Engineer: What surface does the binder cover on this target, a DUF4252 domain-containing protein from Myroides?

Analyst: A largely hydrophobic groove, with strands on one side and helices on the other. All structures and outcomes here are computed, and none has experimental confirmation.

Engineer: The target sequence is: MNKILHFTSIVFFALFSASMTYAQDDFAKFEKNKQINNVIVNKKMFEMMANVKVETNTDEERAYFDLIKKLTMLKVFNSSASQVKPEMKTTVNNYISTQGLKEVINKKDNNSIITIYIDKEGNSKNASQLVMFNEGIVDGQESIIMLITGQFSLDELTALTNKMKLPLGNTLKNLK

The starting minibinder, with three helices, is: MSLIEAFQEIAKKANEKDDEENIEGAFIFVPAALEYIAYLISGEKDEEELVEYLKRLLREMKNQ

Predicted starting complex, target first:
Amino acid sequence: MNKILHFTSIVFFALFSASMTYAQDDFAKFEKNKQINNVIVNKKMFEMMANVKVETNTDEERAYFDLIKKLTMLKVFNSSASQVKPEMKTTVNNYISTQGLKEVINKKDNNSIITIYIDKEGNSKNASQLVMFNEGIVDGQESIIMLITGQFSLDELTALTNKMKLPLGNTLKNLK
Amino acid sequence: MSLIEAFQEIAKKANEKDDEENIEGAFIFVPAALEYIAYLISGEKDEEELVEYLKRLLREMKNQ
């Protein structure tokens, strides 16, 4: 009885420690690869953006700030390097499989295959994770991975317009 | 300039200015990324309008 419990406790602790050690961001390896450009906006930055006191003049500007308050991470990785693009594809495919993400968009043209995935239980009204993979399928064409996490909807994203005037210049300088 | 090229230039410039307190850069990069995703999801947004928007954001980022 005691020997079985002691052995079970040791094995459980070792397995738990290994899991915590191997709990990793699948894309972290790309952050240090000089052939892959990366931009990371973390939760602290989203919180800083959400706390900027701005006068908003349109419903879209208000909706944008409401969305920003709910985002926790944005990561973008991009490269055209032929030796890196296959690993970018493999890493995305493994992440999609491991996380159980579902495809919601698939588009193809002569230069690219573009796929968008969301969390398995996600829909147009509620998602916590979005992955976009723009696979460059011709030599020299850029591949792009984008990861967005938080509490959002596809409807909120599609409601954005490319006509927003965001707070820049004097408003942001006043934060200092 | 194509849509993907416009976004790539913004992403490259954002990486060059990577700094713990670069909130000004974030207010340019985040909308660029979100509008790019919105375009891809919708399929009905005007690509030329988005390219011009991204070009404006890129000019603002270069002026920082």

Substitutions are always in the binder, and the contacts I name are on the target. Round 1 changes alanine 11 to proline, phenylalanine 27 to tyrosine, proline 31 to threonine and glutamate 49 to phenylalanine. The alanine's backbone bonds to Asn37, and the central helix's phenylalanine touches Met49 and Phe65. Is this variant going to bind worse?

Analyst: Yes, far worse by prediction. The new tyrosine and threonine make hydrogen bonds, but the Asn37 bond disappears. Proline may disturb the first helix, and burying hydroxyls may be costly.

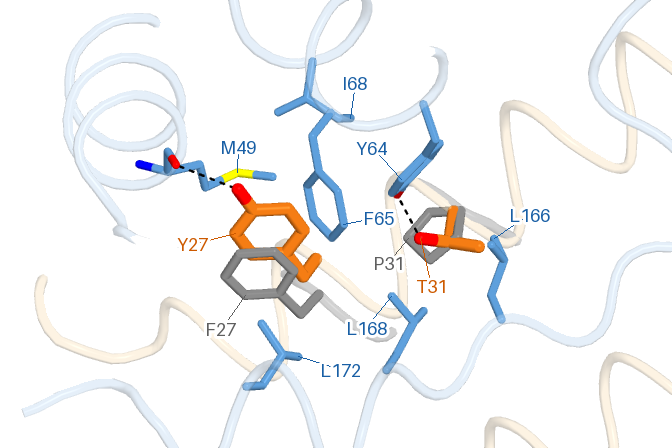
Phenylalanine 27 to tyrosine and proline 31 to threonine near target Met49, Tyr64 and Phe65, with old side chains gray, new ones orange and target residues blue. Here and below, any dashes link polar atoms that lie close in one sampled model; the text follows the consensus of the predictions, so the two can differ.

Engineer: Round 2 changes glutamine 8 to serine, isoleucine 23 to leucine, glutamate 35 to serine and isoleucine 41 to leucine. The isoleucines touch Met45 and Leu157 respectively, and the glutamate sits near Glu60. Would ordering this give me a better binder?

Analyst: Yes, a better predicted binder, so it becomes the working design. Leucine 23 keeps three methionine contacts, and leucine 41 reaches Ile116 and Leu154. Removing the repulsion with Glu60 plausibly helps, though no substitution is isolated.

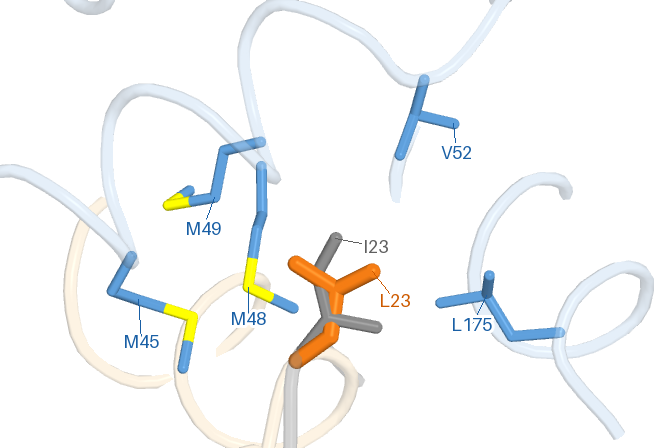
Isoleucine 23 to leucine beside target Met45, Met48 and Met49.

Engineer: Round 3 changes glutamate 24 to alanine, alanine 26 to glycine, glutamate 49 to lysine and leucine 50 to alanine. The first touches Leu172, the second Met45 and Met49. Does this compromise binding?

Analyst: No, it is predicted to match the working design, which stays. Both contacts thin out, suggesting they contribute little.

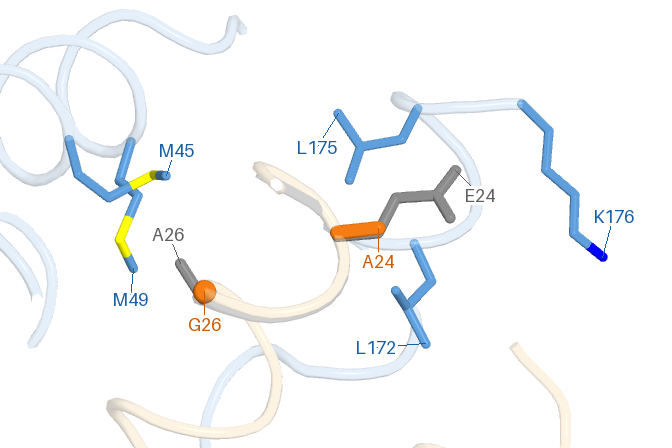
Glutamate 24 to alanine and alanine 26 to glycine near target Leu172, Met45 and Met49.

Engineer: Round 4 changes phenylalanine 7 to tyrosine, glutamate 20 to aspartate, phenylalanine 27 to glutamine and glutamate 49 to arginine. Phenylalanine 27 lies among Met49, Val52, Phe65 and Leu172. Does affinity fall?

Analyst: Yes, predicted affinity seems to decrease. Tyrosine 7 keeps the old contacts, while glutamine 27 retains only Met49. Lost packing could contribute, but four residues change together.

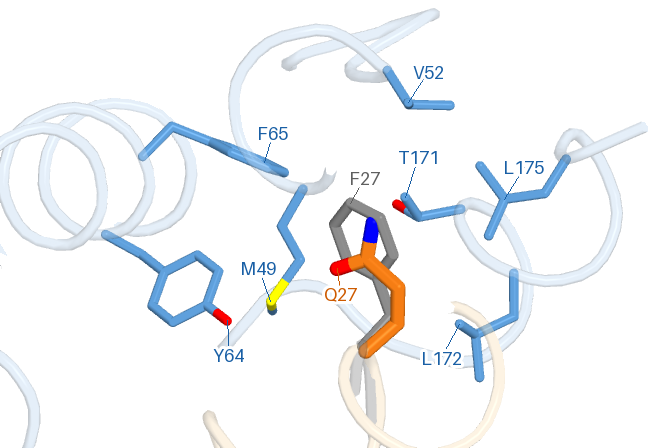
Phenylalanine 27 to glutamine near target Met49, Val52 and Phe65.

Engineer: Round 5 changes asparagine 15 to phenylalanine, proline 31 to leucine, alanine 33 to isoleucine and leucine 40 to methionine. The asparagine bonds to Asn38's backbone, and the leucine touches Ile114, Ile116 and Met132. Will it bind worse?

Analyst: Yes, the prediction is worse. That bond goes, and methionine 40 keeps only Ile114. Losses along the strands may outweigh the extra contacts at binder positions 31 and 33.

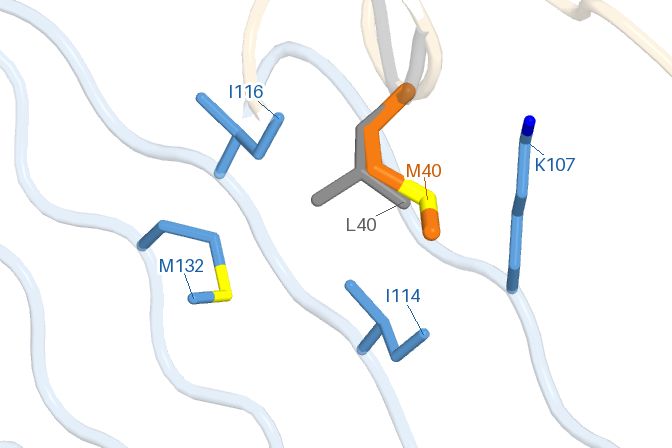
Leucine 40 to methionine beside target Ile114, Ile116 and Met132.

Engineer: Round 6 changes isoleucine 4 to serine, lysine 12 to arginine, glutamate 24 to alanine and tyrosine 53 to phenylalanine. The lysine forms a salt bridge with Glu142. Would this be a better binder to order?

Analyst: No, an equivalent one is expected. Arginine preserves the charge and the bridge, and serine 4 trades packing for a hydrogen bond to Gln141.

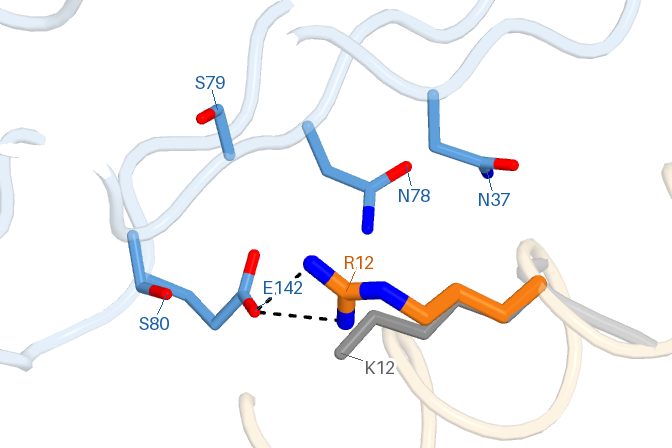
Lysine 12 to arginine near target Asn37 and Glu142.

Engineer: Round 7 changes isoleucine 4 to leucine, phenylalanine 27 to asparagine, tyrosine 36 to methionine and alanine 38 to serine. The phenylalanine fills its hydrophobic patch, and the tyrosine bonds to Asn134. Is binding compromised?

Analyst: No, modelled binding holds level. Asparagine 27 keeps only Met49 and the Asn134 bond goes, but serine 38 bonds to the backbone of Leu157, Thr158 and Thr161. That may compensate, or the ring at binder position 27 may be less essential than it looks.

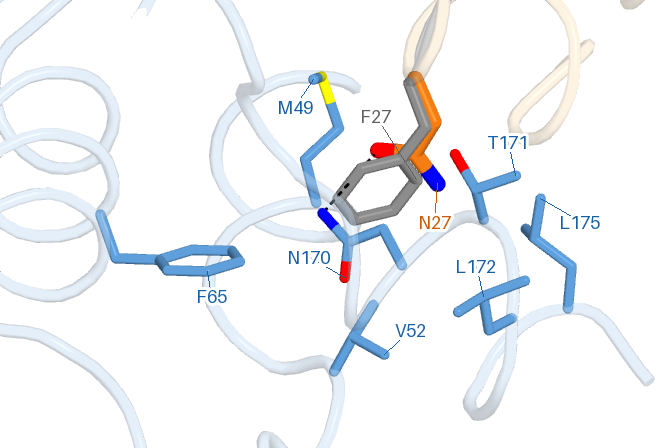
Phenylalanine 27 to asparagine near target Met49, Phe65 and Leu172.

Engineer: Round 8 changes serine 8 to proline, lysine 12 to glutamine, glutamate 21 to asparagine and glutamate 24 to leucine. The lysine pairs with Glu142, glutamate 21 with Lys44, and glutamate 24 touches Leu172. Does affinity drop?

Analyst: No, computed affinity seems steady. Leucine still touches Leu172, and both salt bridges vanish, so they are probably dispensable.

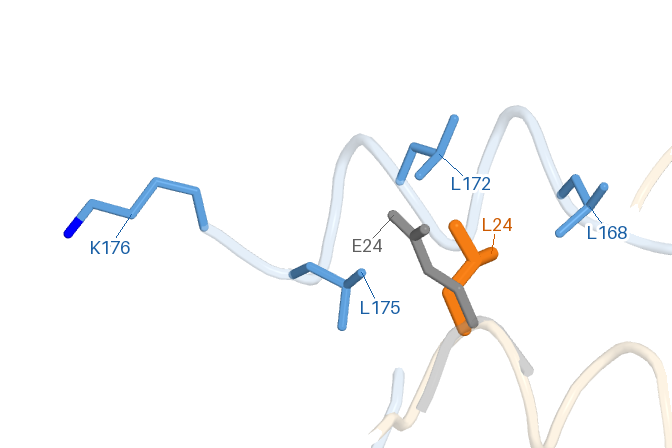
Glutamate 24 to leucine beside target Leu172 and Leu175.

Engineer: Round 9 changes asparagine 22 to leucine, valine 30 to tryptophan, proline 31 to threonine and tyrosine 53 to aspartate. The valine touches Val41, Phe46 and Met49, the proline Tyr64 and Leu166. Is this going to bind worse?

Analyst: Yes, it is predicted to. Tryptophan reaches Leu67, Ile68 and Leu71 but may crowd the groove. Threonine bonds to Tyr64 and loses Leu166, perhaps a poor trade at a greasy spot.

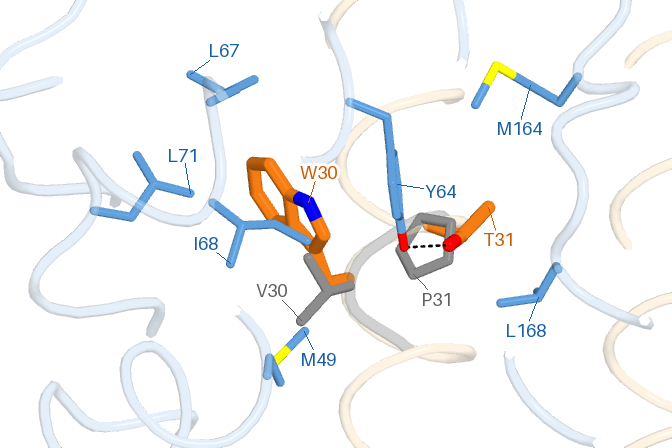
Valine 30 to tryptophan and proline 31 to threonine near target Tyr64, Leu67 and Ile68.

Engineer: Round 10 changes aspartate 19 to lysine, glutamate 24 to alanine, proline 31 to isoleucine and tyrosine 53 to phenylalanine. The aspartate has no lasting contact, the proline touches Tyr64 and Leu166, and the tyrosine Asn162. Would ordering it get me a better binder?

Analyst: Yes, better by prediction, and it becomes the working design. Isoleucine keeps the proline's partners, and phenylalanine 53 covers Met164 and Leu166. The substitutions at 24 and 53 were in the neutral round 6, and lysine 19 stays off the target, which points tentatively to isoleucine. It may steady the helix, though leucine there belonged to a losing set.

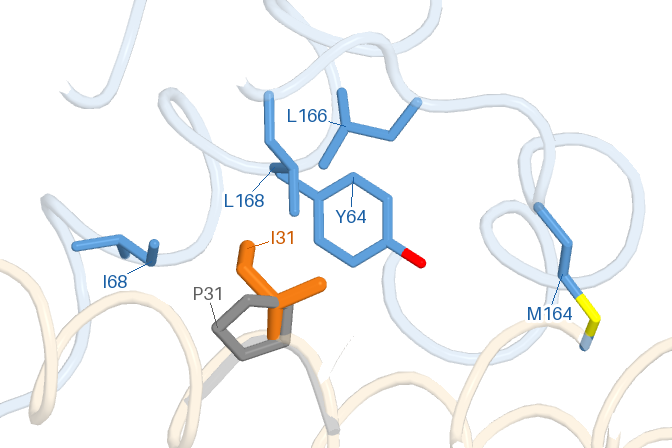
Proline 31 to isoleucine beside target Tyr64 and Leu166.

Engineer: Round 11 changes lysine 12 to tryptophan, leucine 40 to valine, glutamate 49 to glycine and leucine 57 to isoleucine. Leucine 40 rests on Ile114, Ile116 and Met132, and leucine 57 on Leu168. Does binding suffer?

Analyst: Yes, predicted binding is compromised. Valine keeps all three partners, but isoleucine 57 leaves Leu168. Glycine and the beta-branched residues may also weaken their helices.

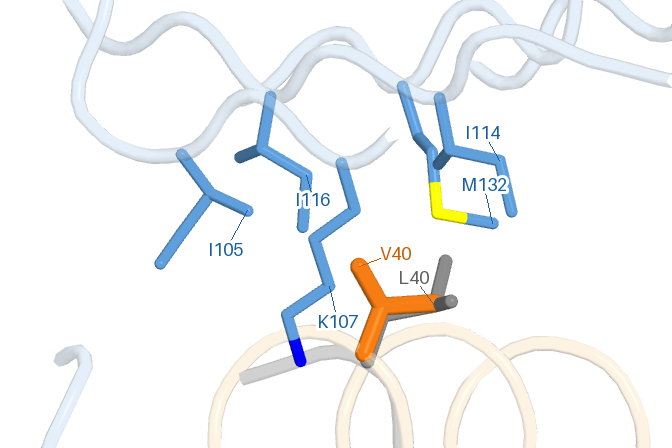
Leucine 40 to valine near target Ile114, Ile116 and Met132.

Engineer: Round 12 changes isoleucine 4 to glutamate, serine 8 to valine, leucine 34 to threonine and arginine 56 to isoleucine. The leucine touches Tyr64, Leu67 and Leu71, and the arginine bonds to Met164's backbone. Does this reduce affinity?

Analyst: No, it seems steady in the prediction. The packing and that bond go, while threonine bonds to Tyr64 and glutamate to Asn134, possibly offsetting the losses.

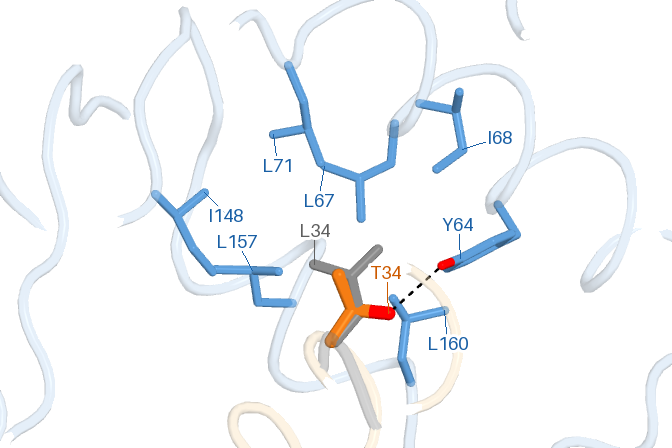
Leucine 34 to threonine near target Tyr64, Leu67 and Leu71.

Engineer: Round 13 changes leucine 23 to phenylalanine, serine 35 to threonine, isoleucine 37 to phenylalanine and leucine 41 to glutamate. The isoleucine touches Leu130, Met132 and Met146, and leucine 41 touches Ile116 and Leu157. Will the variant bind worse?

Analyst: Yes, worse binding is expected. Phenylalanine 37 loses Met146. Glutamate bonds to Thr158 but puts a charge in a hydrophobic spot, a likely cost.

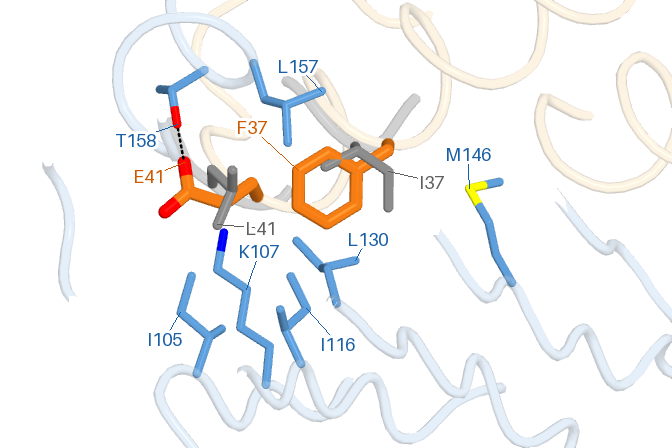
Isoleucine 37 to phenylalanine and leucine 41 to glutamate near target Ile116, Leu130 and Leu157.

Engineer: Round 14 changes alanine 14 to serine, aspartate 18 to glutamate, phenylalanine 29 to tyrosine and serine 35 to glutamate. The alanine touches Val39, the phenylalanine Val39, Leu74 and Val76, and the serine bonds to Tyr64. Would this order bring a better binder?

Analyst: No, a far worse one by prediction. Those contacts persist, so they don't explain the drop. Two new hydroxyls against hydrophobic strands could be costly, as could the restored charge at binder position 35.

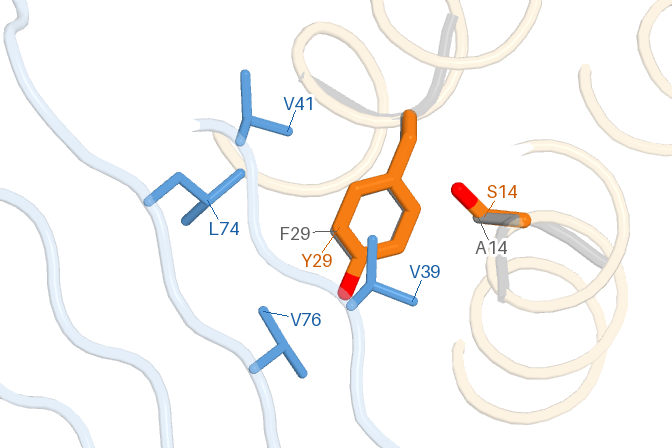
Phenylalanine 29 to tyrosine and alanine 14 to serine against target Val39, Leu74 and Val76.

Engineer: Round 15 changes phenylalanine 7 to tryptophan, aspartate 18 to glutamate, leucine 50 to tyrosine and phenylalanine 53 to tyrosine. Phenylalanine 7 covers Val76, Ile144 and Met146. Does this compromise binding?

Analyst: No, the prediction matches the working design. Tryptophan covers the same three, so there seems to be room. Glutamate 18 recurs harmlessly, making it an unlikely cause of the previous drop.

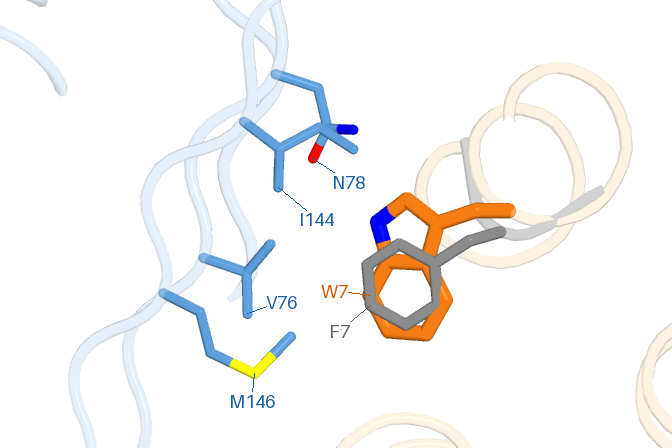
Phenylalanine 7 to tryptophan against target Val76, Ile144 and Met146.

Engineer: Round 16 changes alanine 11 to histidine, lysine 12 to leucine, isoleucine 28 to leucine and alanine 38 to methionine. Alanine 11 bonds to Asn37 through its backbone, and alanine 38 touches Leu160. Is affinity reduced?

Analyst: No, modelled affinity seems unchanged. Histidine keeps that bond and adds others to Val39 and Val76, while methionine spreads toward Asn162. The added contacts bring no evident gain.

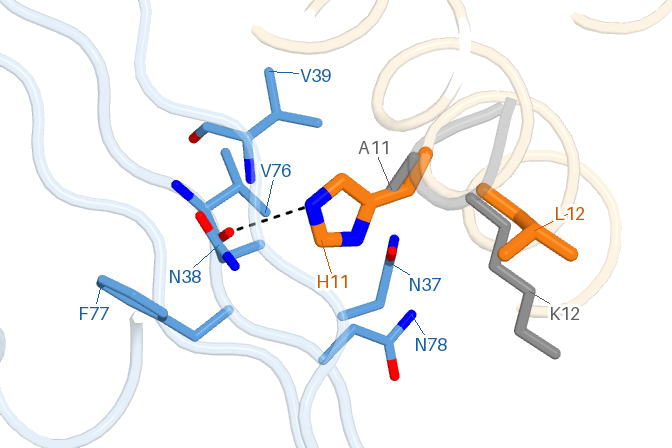
Alanine 11 to histidine and lysine 12 to leucine near target Asn37, Val39 and Val76.

Engineer: Round 17 changes leucine 23 to tyrosine, valine 30 to phenylalanine, tyrosine 39 to phenylalanine and phenylalanine 53 to histidine. The valine touches Val41, Phe46, Met49 and Ile68. Is it going to bind worse?

Analyst: No, about equally by prediction. Phenylalanine 30 gives up Val41 and Met49 for Tyr64, Leu67 and Leu71, apparently an even hydrophobic exchange.

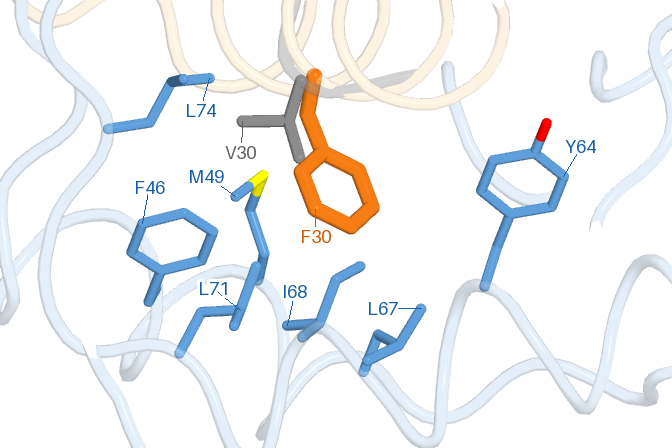
Valine 30 to phenylalanine among target Phe46, Tyr64, Leu67 and Leu71.

Engineer: Round 18 changes alanine 11 to phenylalanine, lysine 12 to histidine, asparagine 22 to glutamate and phenylalanine 27 to histidine. The alanine holds its Asn37 bond, and the phenylalanine touches Met49, Phe65 and Ile68. Would ordering it improve on my binder?

Analyst: No, it is predicted to be far worse. Histidine 27 bonds to Tyr64 but loses Ile68. Phenylalanine 11 loses the Asn37 bond, as proline did and histidine did not, so that bond may matter.

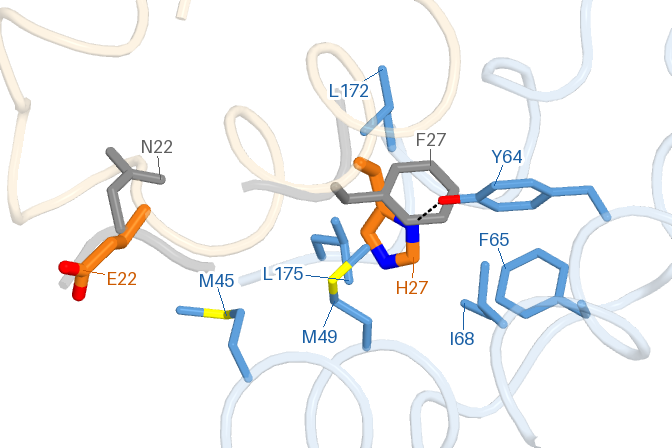
Phenylalanine 27 to histidine and asparagine 22 to glutamate near target Met45, Tyr64 and Phe65.

Engineer: Round 19 changes lysine 12 to glutamate, isoleucine 28 to valine, isoleucine 37 to tryptophan and glutamate 44 to glutamine. The lysine grazes Asn37, and isoleucine 37 touches Leu130, Met132, Met146 and Leu157. Is binding compromised?

Analyst: Yes, in the prediction. Tryptophan touches more strand residues but loses Leu157 and may be too bulky. Glutamate 12 also brings a like charge near Glu142.

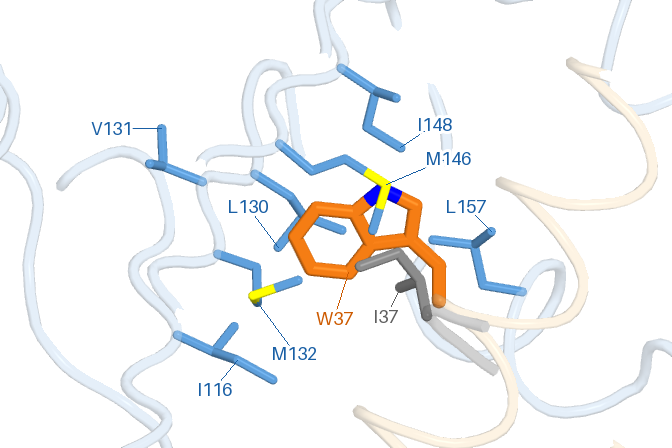
Isoleucine 37 to tryptophan near target Leu130, Met132 and Met146.

Engineer: Which design comes out best?

Analyst: The one from round 10, which carries the substitutions of rounds 2 and 10. It has a confidently modelled interface and is predicted to bind better than the start.

Its sequence is: MSLIEAFSEIAKKANEKDKEENLAGAFIFVIAALSYIAYLLSGEKDEEELVEFLKRLLREMKNQ

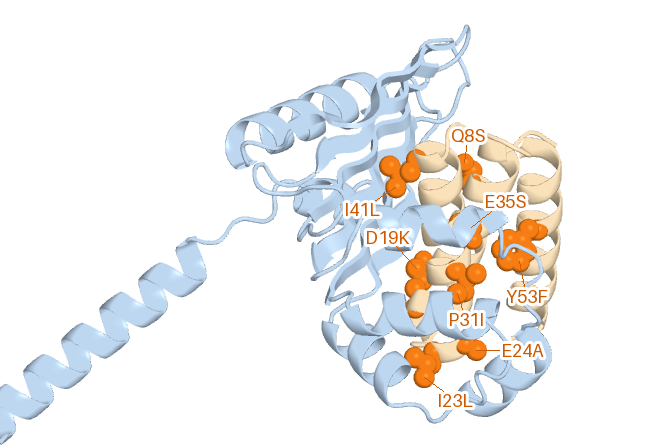
The final complex, with the target pale blue, the binder pale orange and side chains that differ from the start as orange spheres.

Engineer: What does this target want from a binder?

Analyst: The predictions favor a hydrophobic central helix, though every inference rests on grouped substitutions. Facing the target's strands, they favor binder Phe29, Ile37, Leu40 and Leu41, supported by an aromatic at 7 and the backbone bond from 11 to target Asn37. Facing its helices, they favor binder Leu23, Phe27, Ile31, valine or phenylalanine at 30, and a small, uncharged Ser35.

They disfavor sets with glutamate at binder positions 35 or 41, large rings at 37, polar rings at 27 or 29, threonine at 31, or proline or phenylalanine at 11. Peripheral salt bridges seem optional, and extra contacts alone don't raise predicted affinity.